Biochemist: How does a nanobody grip a surface where acidic and basic side chains mingle with small greasy patches? The target is the nucleoside deoxyribosyltransferase of Mycobacterium virus Wildcat.

Target sequence: MVVYMKTYIAGPMSGIPEYNHPAFNAMAKRLRDVGIDVLNPAEIDAADPHDMPVQPWEFYLRRDLELVAREVDRMVMLPGWRESKGARLEHHVGKALKMEIVYPSRFEEWFEEQQKKAYQYA

Starting nanobody, numbered sequentially: EVQLVESGGGVVQPGGSLRLSCVASRITVSESSMAWYRQTPGNQRDWLATIERSGLTVYADSVKGRFTVSRDNAKNTVYLQMNSLRPEDTALYYCRDEALQYWGQGTLVTVSS

Predicted starting complex, target first:
């Protein structure tokens, strides 16, 4: 039985070109290509109004933590997450809520497993 | 049985607009994450937009600013408003209930001069 799990992408944004959105969006595509429902903070950021001023870090953290706590069943950690205060906070919440957490060292094996599940249920 | 029925596709000139509808039965669209995808022959379905239970909407970069996803809970219907259409938007368009992983049958959009 395939269990529905809404999956959140966590990782560093500050201090990286384009707020690391290309890495977030690439992971979102990879997850969706195997049928997974994704909550991607880079897409949420991009949905902000065009002329919205840059908000303090706490604005984004409040928004994202609320979504994580209320909606998320699984978290995928991007490379560099350990150096990101926001990603470490989200990781701590995910651990406390007993989410499935996927780490970069497991990506290849884990995605192979998801591809097999998607094929079985296609 | 759950059914998702897309409609509103057709032939339109470049720069034109179309509004797609996805009417759902046996599910409540406001209680699901509902998404639009499109597919060209020989390719995977590409994600375009999602409307979350909360009403939050997110878009693929390729359509952001041109497409708008919305819903009418009273009609149990999800919409995709497509503006500034281009020939590369020609595809079969599907809605999907992300939680149930259920697809509609698709509606064809052709953008040609």
């Amino acid at each position: 039985m395939v269990v529905y799990m809404k999956t959140y992408i966590a990782g560093p944004m500050s201090g990286i070109p384009e707020y690391n959105h290309p890495a977030f969006n690439a992971m979102a595509k990879r997850l969706r290509d195997v049928g997974i429902d994704v909550l991607n903070p880079a897409e949420i950021d991009a949905a902000d109004p065009h002329d919205m001023p840059v908000q303090p870090w706490e604005f984004y953290l409040r928004r994202d933590l609320e979504l994580v706590a209320r909606e998320v069943d699984r978290m995928v950690m991007l490379p560099g997450w350990r150096e990101s205060k926001g990603a470490r906070l989200e990781h701590h919440v995910g651990k406390a809520l007993k989410m499935e957490i996927v780490y970069p060292s497991r990506f290849e094996e884990w995605f192979e497993e998801q591809q097999k599940k998607a094929y079985q249920y296609a | 049985e759950v059914q998702l029925v897309e409609s509103g596709g057709g032939v339109v000139q470049p720069g034109g607009s179309l509004r797609l509808s996805c009417v759902a039965s046996r599910i409540t669209v406001s209680e699901s994450s509902m998404a639009w995808y499109r597919q060209t022959p020989g390719n995977q379905r590409d994600w375009l937009a999602t409307i979350e239970r909360s009403g939050l909407t997110v878009y693929a970069d390729s359509v952001k600013g041109r497409f708008t996803v919305s819903r009418d809970n009273a009609k149990n219907t999800v919409y995709l408003q497509m503006n500034s259409l281009r020939p590369e938007d020609t595809a079969l368009y599907y809605c999907r209930d992300e939680a149930l992983q259920y697809w509609g049958q698709g509606t064809l959009v052709t953008v040609s001069s």

Structural biologist: It has to pair those charges or stay clear of them. All structures and outcomes here come from computation, not experiment. Initially, the binder's CDR2 forms salt bridges to the target's Lys6 and Glu71 and covers its Ile44, while CDR3 meets its Tyr4.

Biochemist: Is a binder with asparagine in place of Ser33 and phenylalanine in place of Ala99 a stronger or weaker candidate?

Structural biologist: Much weaker, by prediction. Ser33, in CDR1, grazes the target's Lys6 and Asp37; Ala99, in CDR3, rests against its Tyr4. Both replacements are larger and might crowd the interface, but no reliable complex emerges to check.

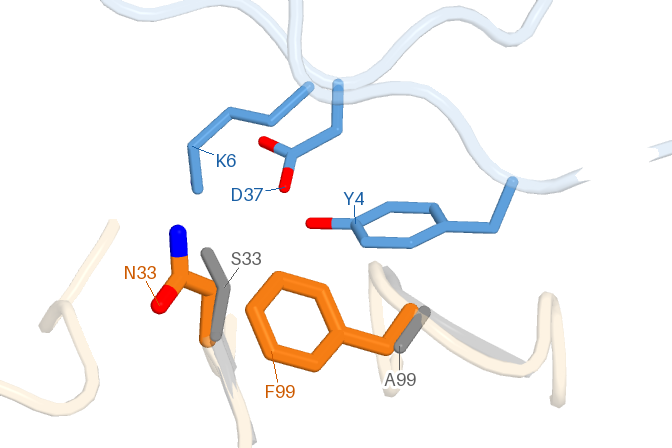
Phe99 and Asn33 overlaid on the earlier pose near target Tyr4, Lys6 and Asp37, with old side chains gray, new ones orange and target residues blue. The close-ups each come from a single predicted structure, whose polar contacts are dashed; the text counts only contacts that most of the models share.

Biochemist: How does threonine in place of Glu52, isoleucine in place of Tyr59 and glycine in place of Leu100 compare?

Structural biologist: It falls short in predicted affinity. In CDR2, Thr52 gives up the salt bridge to the target's Lys6 and hydrogen-bonds to its Glu71, while Ile59 makes a backbone hydrogen bond with its Glu43. Position 100 has no lasting contact either way. The binder shifts, and its Arg53 and Lys64 lose their bonds, perhaps outweighing the gains.

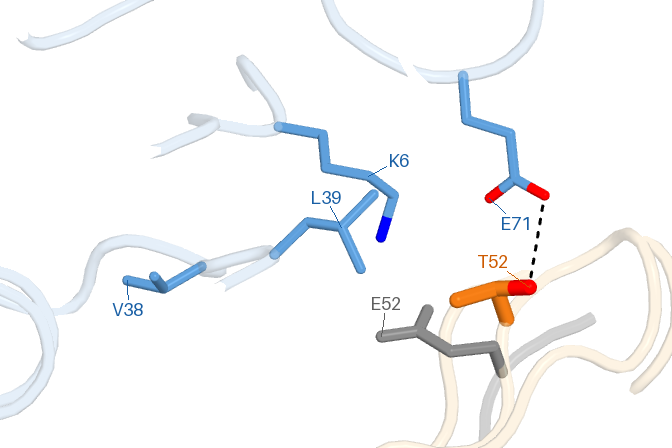
Threonine in place of Glu52, with target Lys6, Val38, Leu39 and Glu71.

Biochemist: Just threonine in place of Glu52 and isoleucine in place of Tyr59: better, worse or a tie?

Structural biologist: Far worse than the starting design, as computed. Glu52's salt bridge is gone, and no dependable pose shows what replaces it. Gly100 evidently softens the loss in the previous variant, though contacts don't explain how.

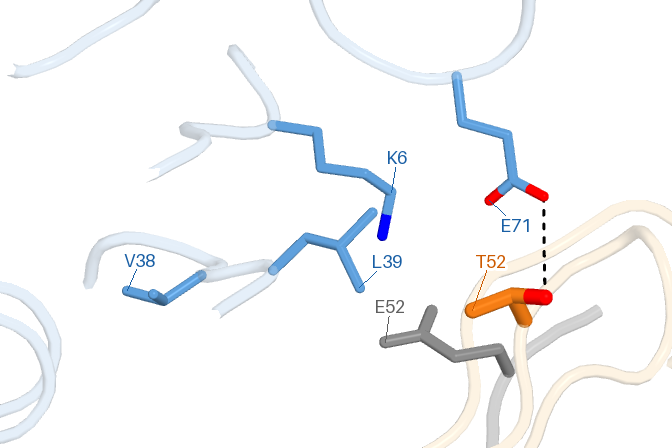
Threonine in place of Glu52, with target Lys6, Val38, Leu39 and Glu71.

Biochemist: Suppose we take threonine in place of Glu52, alanine in place of Val58 and isoleucine in place of Tyr59. An upgrade?

Structural biologist: Yes, a predicted upgrade, and it becomes the working design. Only Ala58 distinguishes it from the previous variant. It touches the target's Glu43 and Ile44 as valine does, and being smaller may let the strand settle better. Ile59 bonds backbone to backbone with the target's Glu43 and lies against its Ala46 and Ala47. Despite losing both salt bridges, the binder gains a polar network: Thr52 and Ser54 hydrogen-bond to the target's Glu71, and Ser33 to its Lys6 and Asp37.

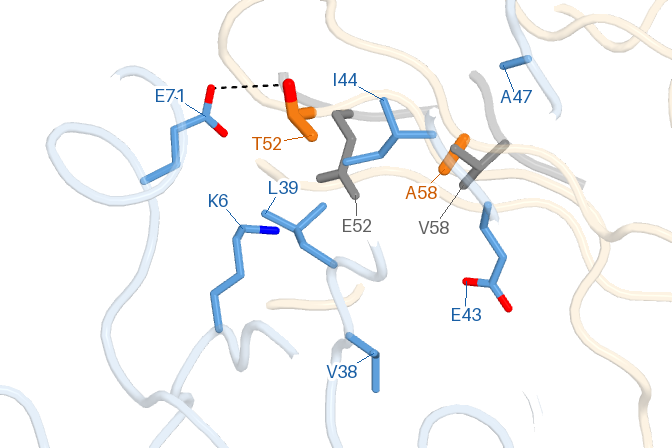
Alanine in place of Val58 and threonine in place of Glu52, with target Lys6, Val38, Leu39, Glu43, Ile44, Ala47 and Glu71.

Biochemist: With arginine in place of Ser54 and glycine in place of Ala58, does it bind more tightly or loosely?

Structural biologist: More loosely, the prediction says. Ser54's hydrogen bonds to the target's Glu71 disappear, and Arg54 brings positive charge near the target's Arg70. Gly58, lacking a methyl, only skims the target's Glu43 and Ile44. Either swap could be responsible.

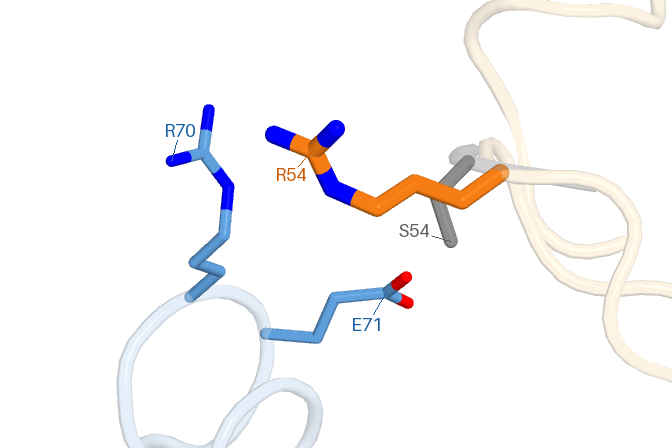
Arginine in place of Ser54, with target Arg70 and Glu71.

Biochemist: Do phenylalanine in place of Thr52 and arginine in place of Ile59 make a stronger or weaker candidate?

Structural biologist: A much weaker one in the model. Phe52 contacts the target's Leu39, Leu67 and Glu71 but has no hydroxyl for hydrogen bonding. Arg59 gains a salt bridge to the target's Asp45. The binder moves, however, and its Ser33 and Ser54 lose their former bonds, which the new contacts apparently cannot offset.

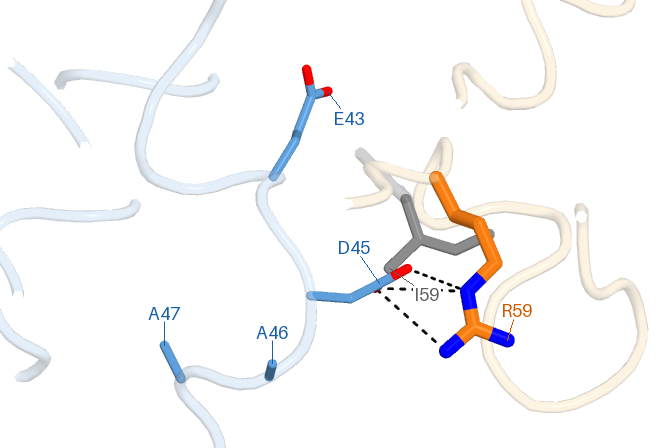
Arginine in place of Ile59, with target Glu43, Asp45, Ala46 and Ala47.

Biochemist: How does histidine in place of Arg53, leucine in place of Arg96 and methionine in place of Ala99 compare?

Structural biologist: It falls far short in computed affinity, and docks differently. Arg53 sits lightly by the target's Arg70 and Glu71, whereas His53 ends up against its Tyr4, which Met99 abandons. In CDR3, Leu96 loses arginine's faint touch on the target's Gly35. No single cause stands out.

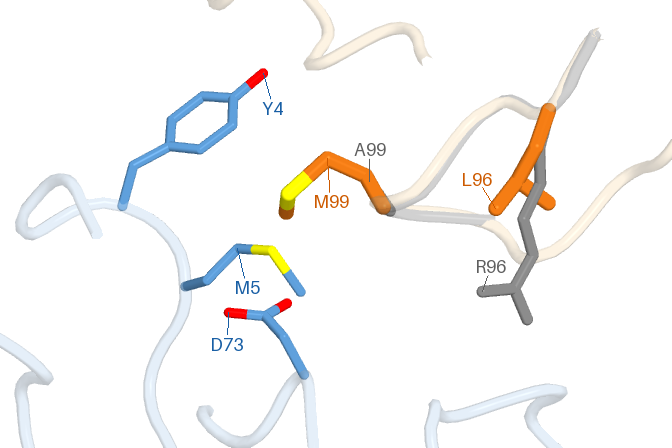
Methionine in place of Ala99 and leucine in place of Arg96, the old binder overlaid on the new pose, with target Tyr4, Met5 and Asp73.

Biochemist: Serine in place of Thr52, aspartate in place of Ile59 and proline in place of Ala99: better, worse or tied?

Structural biologist: Far worse by prediction, without a trustworthy complex. Serine keeps the hydroxyl, but aspartate puts negative charge near the target's Glu43, where isoleucine offers nonpolar contact, and proline constrains CDR3. Those are suspicions only.

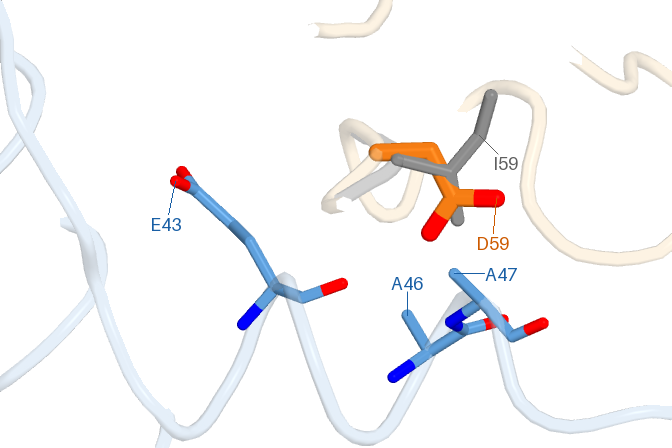
Aspartate in place of Ile59, overlaid on the earlier pose, with target Glu43, Ala46 and Ala47.

Biochemist: Would leucine in place of Ser33 and methionine in place of Ile59 be an upgrade?

Structural biologist: No, a large predicted downgrade, and the docking is uncertain. Leucine cannot reproduce serine's hydrogen bonds to the target's Lys6 and Asp37. Methionine stays nonpolar beside the target's alanines, but its effect cannot be separated.

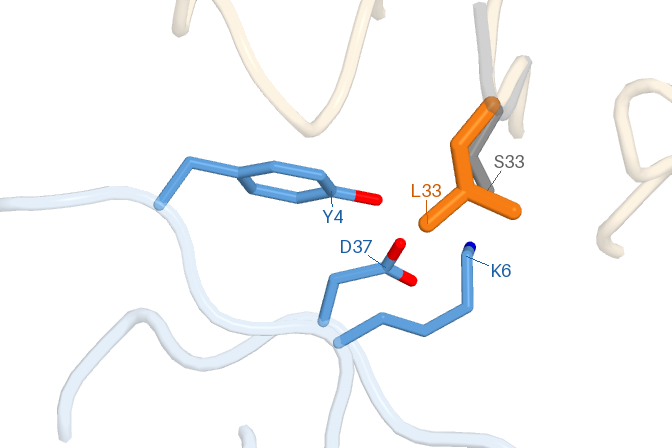
Leucine in place of Ser33, overlaid on the earlier pose, with target Tyr4, Lys6 and Asp37.

Biochemist: Is binding tighter or looser with aspartate in place of Thr52, valine in place of Ile59 and valine in place of Ala99?

Structural biologist: Expected to be far looser, with no convincing placement. Aspartate would face the target's Glu71 with a like charge where threonine offers a hydrogen bond. The valines are milder changes chemically, though neither is cleared.

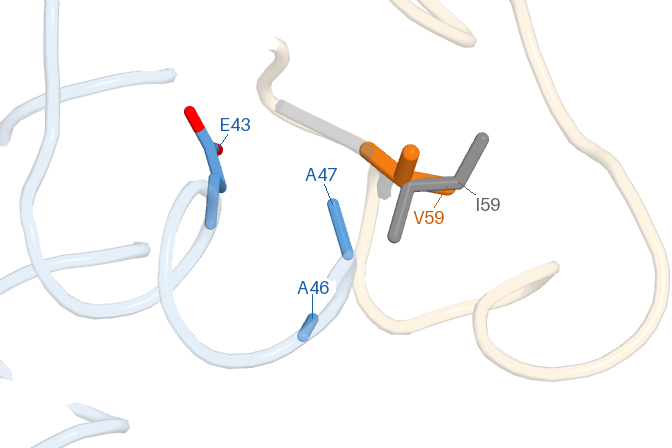
Valine in place of Ile59, overlaid on the earlier pose, with target Glu43, Ala46 and Ala47.

Biochemist: Stronger or weaker with asparagine in place of Ser33 and isoleucine in place of Thr57?

Structural biologist: Much weaker, as modelled. Asn33 keeps the bond to the target's Asp37 but misses its Lys6. Ile57, in CDR2, makes firmer contact with the target's Ala47, yet the binder's Thr52 and Ser54 lose bonds to Glu71 on the target. That suggests the polar network is easily disturbed.

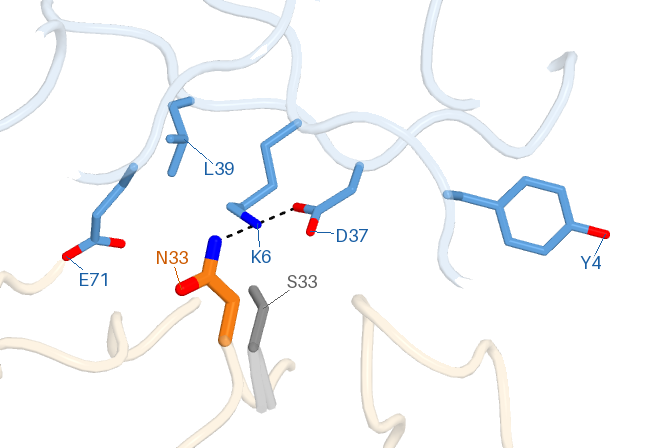
Asparagine in place of Ser33, with target Tyr4, Lys6, Asp37, Leu39 and Glu71.

Biochemist: How does lysine in place of Ser33 with tyrosine in place of Ser54 compare?

Structural biologist: Its predicted affinity falls far below the working design's, and no credible pose appears. Both hydrogen-bonding serines give way to much larger residues. Lysine might pair with the target's Asp37, but would also approach its positively charged Lys6.

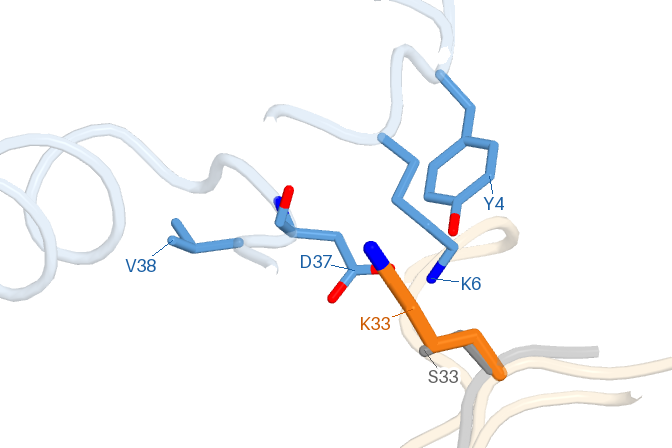
Lysine in place of Ser33, overlaid on the earlier pose, with target Tyr4, Lys6, Asp37 and Val38.

Biochemist: Better, worse or a tie for tyrosine in place of Thr57 and lysine in place of Ala58?

Structural biologist: Far worse, computationally, with the complex unresolved. Thr57 merely brushes the target, but Ala58 lies directly against its Glu43 and Ile44, where lysine may not fit.

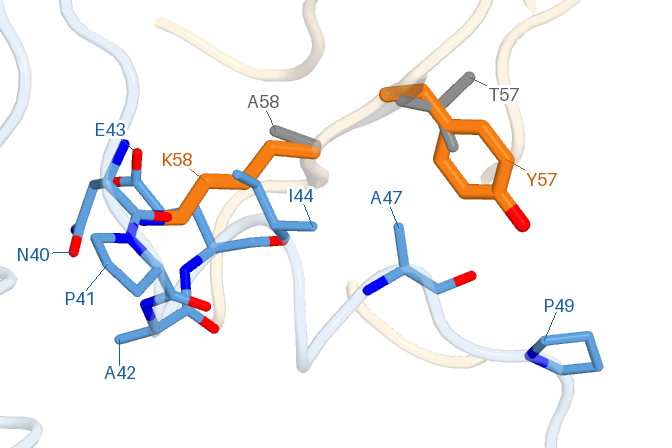
Lys58 and Tyr57 overlaid on the earlier pose, with target Asn40 through Ile44, Ala47 and Pro49.

Biochemist: Suppose we use isoleucine in place of Ala99 and glycine in place of Leu100. An upgrade?

Structural biologist: Yes, a predicted upgrade, and the new working design. Ile99 meets the target's Tyr4 as alanine does, possibly with more nonpolar surface. Gly100 makes no lasting contact, so any benefit is presumably through loop shape. The binder's Leu56 actually loses contact with the target's Leu67, so the contacts leave the gain largely unexplained.

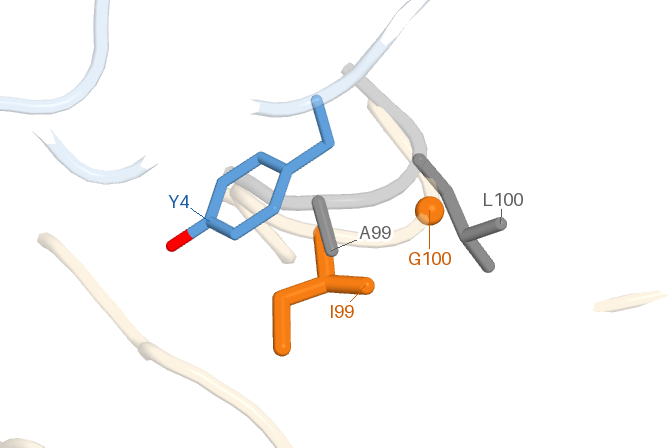
Isoleucine in place of Ala99 and glycine in place of Leu100, with target Tyr4.

Biochemist: Tighter or looser with glutamine in place of Arg53 and leucine in place of Arg96?

Structural biologist: Far looser, by prediction, and docked another way. Gln53 leaves the target's Arg70 and Glu71 and just reaches its Val3; position 96 has no persistent contact before or after. Both variants replacing these arginines change pose, so one or both may help orient the binder or shape its loops.

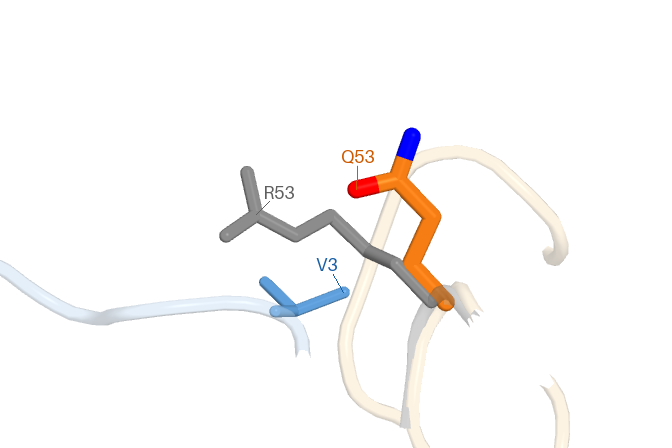
Glutamine in place of Arg53, the old binder overlaid on the new pose, with target Val3.

Biochemist: Do arginine in place of Ala58 and tryptophan in place of Ile99 give a stronger or weaker candidate?

Structural biologist: A much weaker one, it is predicted, with no reliable pose. Like lysine, arginine may overfill the space by the target's Glu43 and Ile44 despite its complementary charge. Tryptophan's rigid rings could also sit poorly against the target's Tyr4.

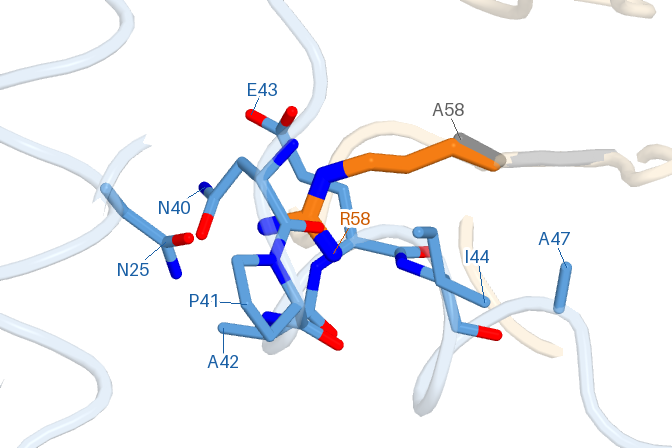
Arginine in place of Ala58, overlaid on the earlier pose, with target Asn25, Asn40 through Ile44, and Ala47.

Biochemist: How does tyrosine in place of Leu56 with arginine in place of Ile99 compare?

Structural biologist: It outperforms the working design in predicted affinity and is carried forward. In CDR2, Leu56 touches the target's Ile44 and Arg63. Tyr56 lies along its Arg63, Glu66 and Leu67 and hydrogen-bonds to Glu66, so a ring with a polar tip seems suited to this mixed surface. Arg99 keeps contact with the target's Tyr4, and the binder's Arg53 gains a hydrogen bond to the target's Arg70 backbone. Neither swap can take sole credit.

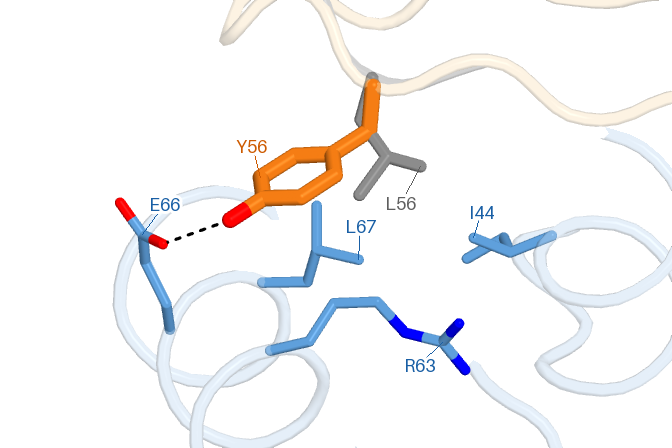
Tyrosine in place of Leu56, with target Ile44, Arg63, Glu66 and Leu67.

Biochemist: Which design is best overall?

Structural biologist: That one, carrying Thr52, Tyr56, Ala58, Ile59, Arg99 and Gly100. It is predicted to bind far better than the starting design, with a confidently modelled interface.

Its sequence: EVQLVESGGGVVQPGGSLRLSCVASRITVSESSMAWYRQTPGNQRDWLATITRSGYTAIADSVKGRFTVSRDNAKNTVYLQMNSLRPEDTALYYCRDERGQYWGQGTLVTVSS

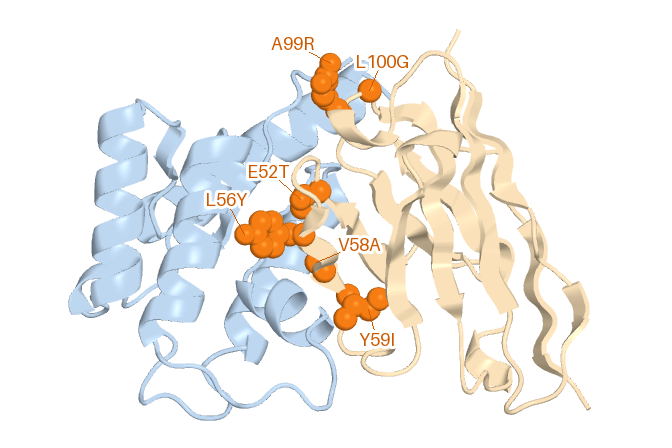
The whole final complex, target pale blue and binder pale orange, with side chains that differ from the start as orange spheres.

Biochemist: So what does this target want from a binder?

Structural biologist: The predictions favor small hydroxyl residues at its charges: the binder's Ser33 between the target's Lys6 and Asp37, and Thr52 and Ser54 at the target's Glu71. They favor alanine at binder position 58 against the target's Glu43 and Ile44, with nonpolar Ile59 beside it making a backbone bond, and tyrosine at 56 reaching the target's Glu66. The binder's framework Trp47 covers the target's Arg32 and Glu43 throughout the improvement from start to finish. At position 99, isoleucine or arginine can meet the target's Tyr4, each with glycine following.

They disfavor larger residues at binder positions 33 and 54, an aromatic ring or acid replacing Thr52, glycine or long basic chains at 58, charge at 59, and removing Arg53 and Arg96 together. Because those swaps come in combinations, each warning is tentative. Overall, the predictions favor a close fit and an intact hydrogen-bond network over added salt bridges.